Side-chain changes in a minibinder against a bacterial TIGR04255 family protein

The target is a bacterial TIGR04255 family protein: MANKIPNKIPKKLRKEPLLEAVWEIRFTGRKPSVAELLPGLVFQALPNKYPNIVRLPSADIPAPIVEHDPKLRYVPKIRLEGGNQAVQIGEHVVSLSCRRPYSGWKTFSKGIRTVITIIRDTGLIDRLERFSLKYIDLIELNQPPSLSCLNLEIKMGGYKIDTRPVQLRTEIKEGDIIHIIQIVSPAEASIPGEPGRLLGVLLDIDSIRTMKENESWPDVESHLDDVHLSSKKMFFGLLTPETIAKLEPEYEEGQS

The starting binder is: MKLTKKEIKKLKKIVKKFLKYVKDTSYRRLPVDDDGEYLYFDGNPEFSIAFYELLKKLEKMEKE

All structures and binding effects here are computed, not measured.

1. For this binder, Phe18Tyr is predicted to help binding. In the first helix, phenylalanine rests against the target's Pro57 and Ser58, while tyrosine keeps the Ser58 contact. Its hydroxyl may suit this partly polar spot, and a new hydrogen bond from the binder's Gly43 backbone to target Lys134 may contribute. We keep the change.

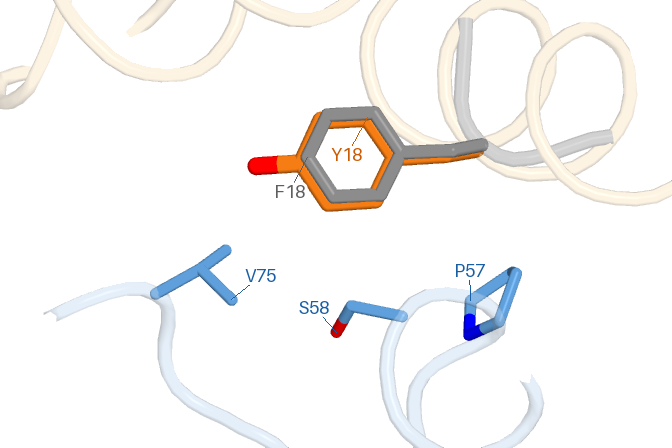
Phe18Tyr, with the old side chain gray, the new one orange, and target Pro57, Ser58 and Val75 blue. Each close-up shows one of several predicted models, with close polar atoms joined by dashes; only those that persist from model to model count as bonds in the text.

2. Asp42Trp weakens predicted binding. This loop position gives up a salt bridge with target Arg99 to lay a ring against target Gln88, and the binder's Gly43 loses its new hydrogen bond. Bulk seems a poor substitute for those polar interactions, so we drop the change.

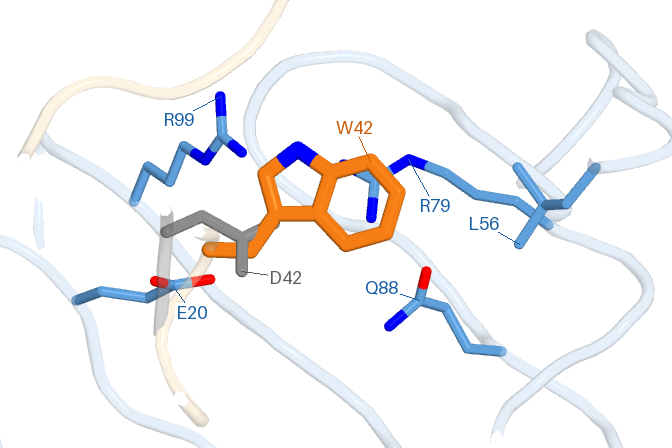
Asp42Trp beside target Glu20, Gln88 and Arg99.

3. Compared with the running best, the binder carrying Arg28Tyr + Asp42Arg shows a gain in computed affinity. On the first strand, residue 28 loses its salt bridge to target Asp204 and sets an aromatic ring on the target's hydrophobic Val184 and Leu202. Residue 42 now pairs with target Glu20, although its former partner, Arg99, is a like charge nearby. The binder's Ser26 also gains a backbone hydrogen bond to target Ser190. We cannot divide the credit, and both changes go forward.

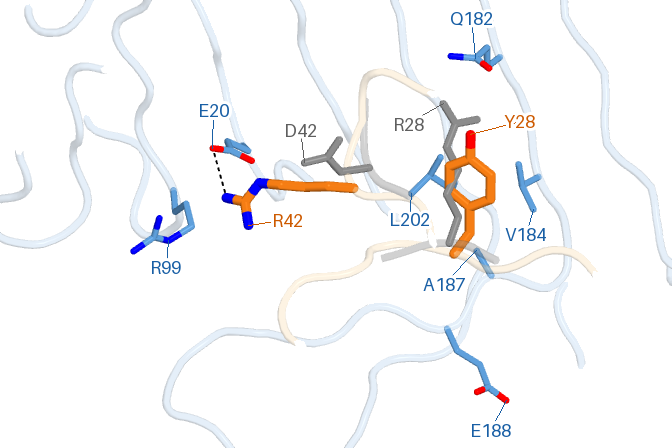
Arg28Tyr + Asp42Arg, with the old binder overlaid on the new pose, near target Glu20, Arg99, Val184 and Leu202.

4. Leu30Val + Pro45Asp appears detrimental to modelled binding. On the strand, valine keeps leucine's contact with target Gln167. In the second helix, aspartate hydrogen-bonds to target Gln182, where proline simply rested, and pairs with target Arg169. However, the bond from binder Ser26 to target Ser190 disappears, which may outweigh these additions. Neither change stays.

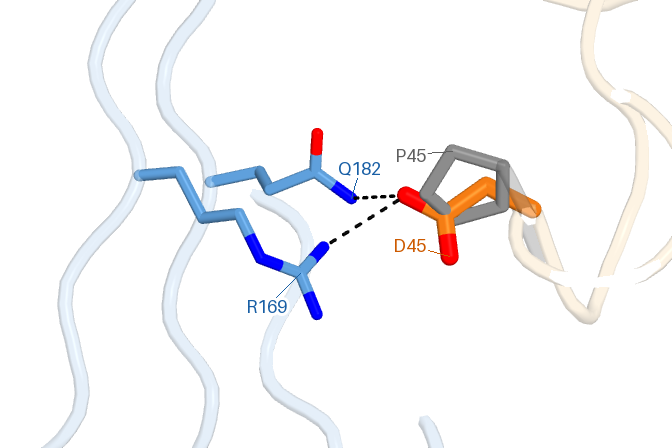
Pro45Asp with target Arg169 and Gln182.

5. Versus the running best, the Ser26Gly variant is expected to be the weaker binder. This loop residue loses its backbone hydrogen bond to target Ser190. Glycine has the atoms to make that bond, but its flexibility probably leaves the loop less well positioned. We retain serine.

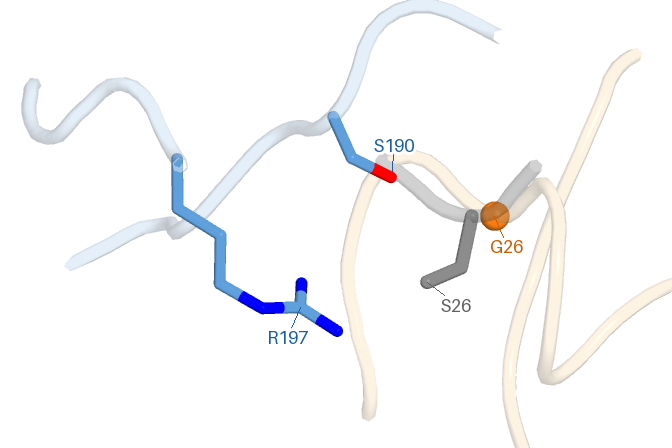
Ser26Gly near target Ser190 and Arg197.

6. For this binder, Gly43Phe + Pro45Asp is predicted to hinder binding. The loop glycine only grazes the target, whereas phenylalanine reaches target Val22 and Gln88 and bonds through its backbone to Lys134. Binder Asp45 again hydrogen-bonds to target Gln182. These contacts do not explain the loss; perhaps glycine and proline support the local backbone shape. We discard the pair.

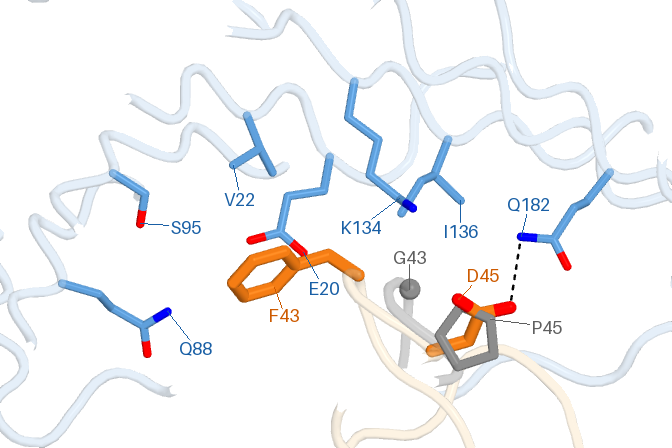
Gly43Phe + Pro45Asp among target Val22, Gln88, Lys134 and Gln182.

7. Leu11Val has essentially no effect on predicted binding. In the first helix, valine preserves leucine's contact with target Ile65 and also meets Pro62. Either aliphatic side chain seems adequate for this patch, and the running best keeps leucine.

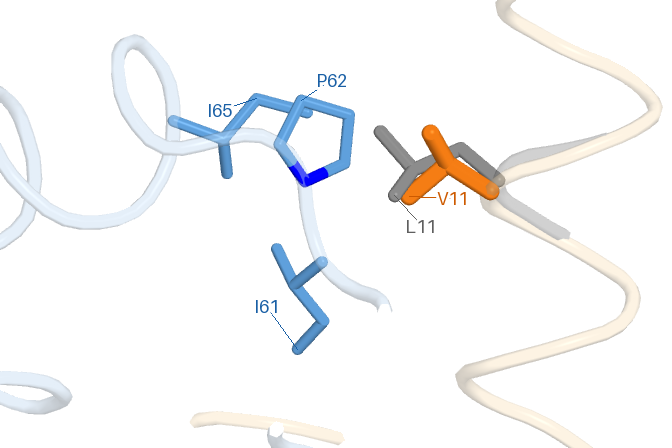
Leu11Val beside target Ile61, Pro62 and Ile65.

8. Compared with the running best, the binder carrying Arg29Tyr + Pro45Asn shows a loss of computed affinity. On the strand, tyrosine hydrogen-bonds to target Glu188, which arginine hardly reaches, while asparagine loosens the contact with target Gln182. Two hydrogen bonds also vanish: binder Ser26 to target Ser190, and binder Tyr27 to target Glu20. Either change could be responsible, and we take neither.

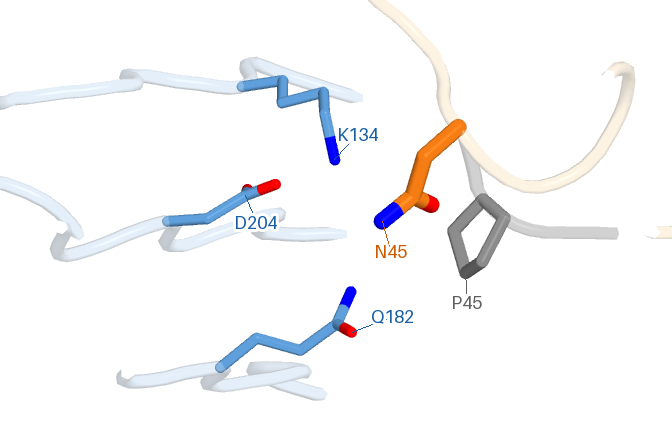
Pro45Asn with target Lys134, Gln182 and Asp204.

9. Versus the running best, the Phe51Ala variant is expected to bind about equally well. This second-helix ring lies against the target's Ile61, Leu72 and Val75, while alanine merely brushes Leu72. Binder Glu46 also loses its salt bridge to target Arg26. New contacts from binder Tyr21 to target Pro57 and binder Tyr27 to target Ala189 may compensate. Phenylalanine stays.

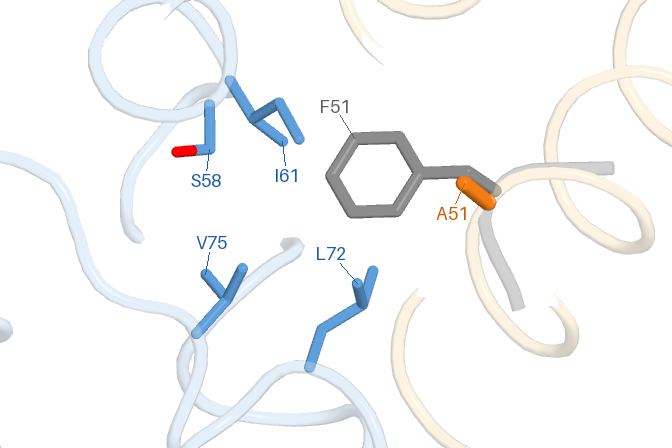
Phe51Ala facing target Ile61, Leu72 and Val75.

10. Arg42Lys + Glu46Asp appears detrimental to modelled binding. Lysine loses the salt bridge to target Glu20 yet remains near the target's positive Arg99. In the second helix, aspartate gives up glutamate's contacts with target Arg26 and Lys71. Both charges are conserved, so reach and geometry probably matter, though this step cannot tell us at which position. We drop both.

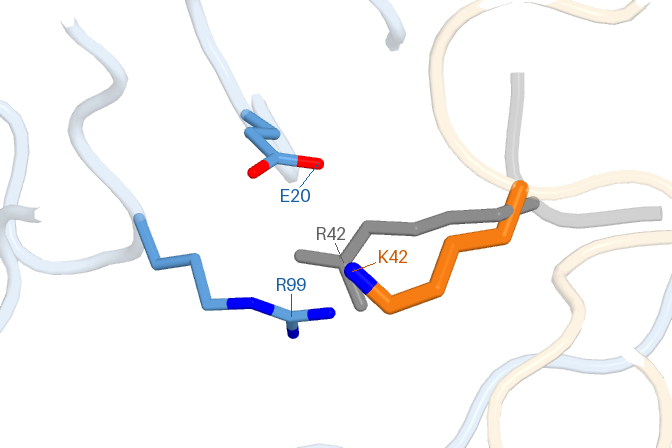
Arg42Lys near target Glu20 and Arg99.

11. For this binder, Ser26Gly + Glu46Asp is predicted to hinder binding. Residue 26 loses its bond to target Ser190, and residue 46 leaves target Arg26 and Lys71. The binder shifts, and its Tyr27 takes over the backbone bond to Ser190. Glycine alone is unfavorable in step 5, so aspartate need not be the cause. The running best stands.

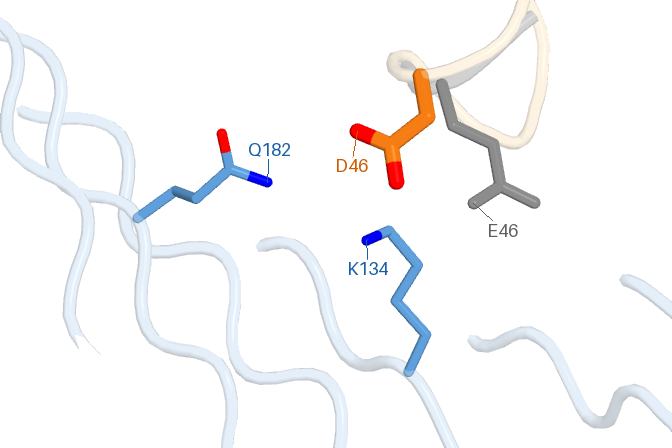
Glu46Asp, with the old binder overlaid on the new pose, beside target Lys134 and Gln182.

12. Ala50Gly improves predicted binding. Alanine in the second helix presses on target Lys71 and Leu72, and glycine scarcely meets them. Meanwhile, binder Ile49 gains contact with Lys71, and binder Tyr27 with target Ala189. Glycine usually costs helix stability, but removing the methyl may let this helix settle against the target's loop. We carry it forward.

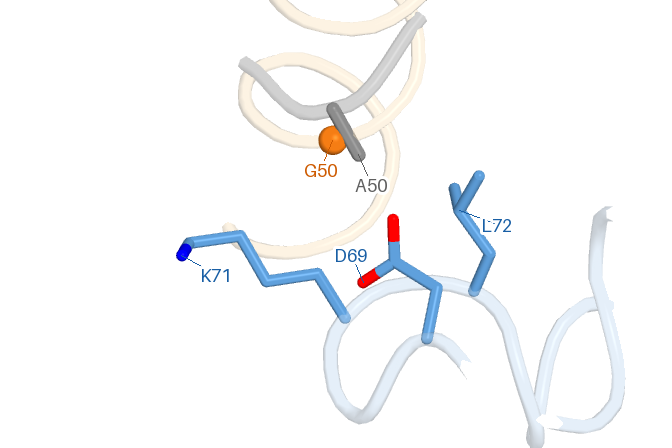
Ala50Gly facing target Asp69, Lys71 and Leu72.

13. Compared with the running best, the binder carrying Tyr28Phe shows a loss of computed affinity. The ring still covers target Val184 and Leu202, but loses the hydrogen bond to Gln182 and the contact with Ala187. Binder Ser26 also lets go of target Ser190. Only a hydroxyl is removed, which suggests that it helps anchor this strand. Tyrosine stays.

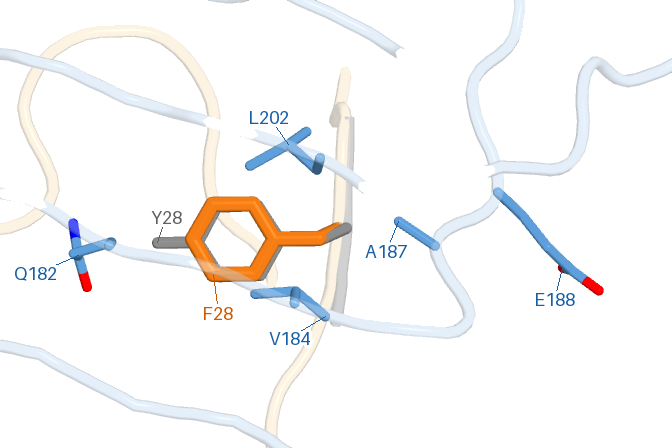
Tyr28Phe among target Gln182, Val184, Ala187 and Leu202.

14. Glu46Asn appears inconsequential for modelled binding. In the running best, glutamate now leans on target Lys71 without a salt bridge to Arg26, and asparagine does the same. The charge therefore seems dispensable here. Binder Gly43 loses its bond to target Lys134 at no evident cost. We keep glutamate.

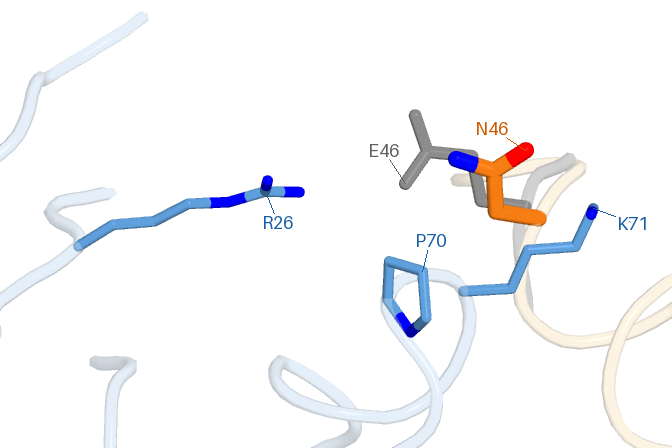
Glu46Asn with target Arg26, Pro70 and Lys71.

15. Versus the running best, the Val15Phe variant is expected to be the weaker binder. Valine in the first helix only skims target Ile61, and phenylalanine finds no lasting target contact. The binder's Met1 and Leu54 both leave target Ile65, with Leu54 moving to target Leu72. The larger ring may disturb the binder's own packing, and we leave it out.

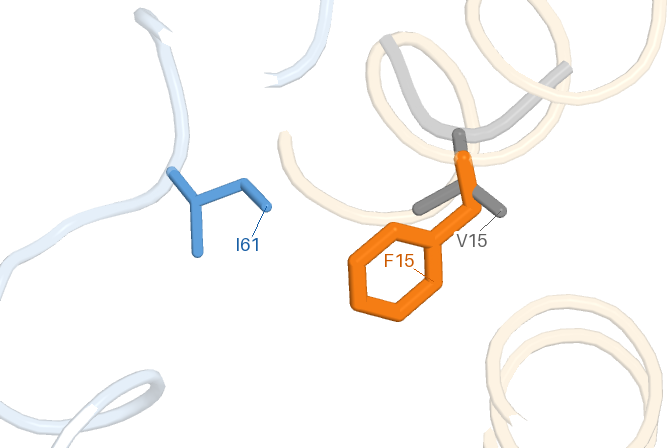
Val15Phe near target Ile61.

16. For this binder, Phe47Thr is predicted to hinder binding. The second-helix ring spans the target's Tyr74, Val75 and Pro76. Threonine keeps only Val75 and adds a hydrogen bond to the backbone of target Lys71. Other contacts lapse too, including binder Ser26 to target Ser190. The new polar bond apparently cannot replace broad hydrophobic contact, so phenylalanine stays.

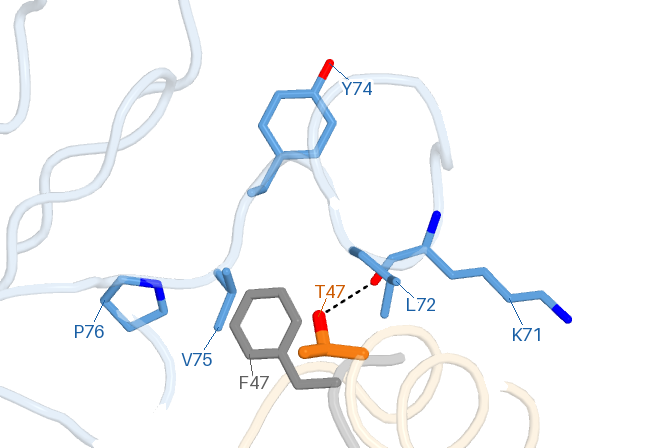
Phe47Thr beside target Lys71, Tyr74, Val75 and Pro76.

The best design overall comes from step 12 and carries Phe18Tyr + Arg28Tyr + Asp42Arg + Ala50Gly. It is predicted to bind far better than the start, and its interface is modelled with confidence.

Its sequence is: MKLTKKEIKKLKKIVKKYLKYVKDTSYYRLPVDDDGEYLYFRGNPEFSIGFYELLKKLEKMEKE

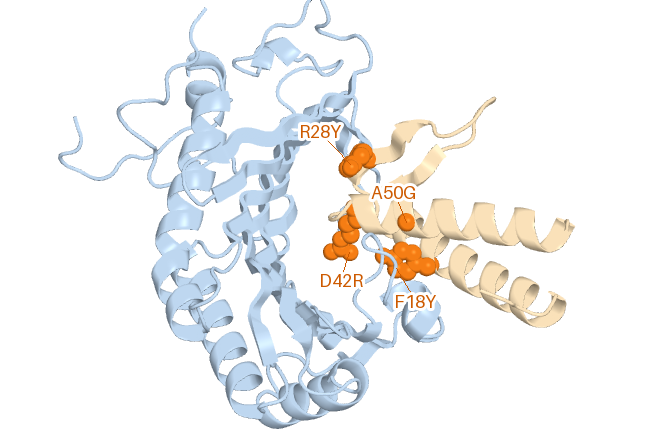
The whole final complex, with the target pale blue, the binder pale orange, and side chains that differ from the start as orange spheres.

So what does this target want? Around the binder's first strand, the predictions favor tyrosine at 28, with its ring on target Val184 and Leu202 and a hydrogen bond to Gln182. They favor serine over glycine at 26, and every step that loses this residue's backbone bond to target Ser190 fares worse. Binder Tyr27 and Arg42 both engage target Glu20, although the former is never varied and the latter arrives only in a pair.

On the binder's helices, the predictions favor tyrosine at 18 beside target Ser58, phenylalanine at 47 across target Tyr74 to Pro76, and glycine at 50 facing target Lys71 and Leu72. Binder positions 11, 46 and 51 tolerate valine, asparagine and alanine, respectively.

The predictions argue against tryptophan at binder position 42 and phenylalanine at 15. They also suggest caution in replacing the binder's Gly43 or Pro45, though that evidence comes only from paired changes. Above all, they disfavor adding contacts at the expense of the backbone bond to target Ser190.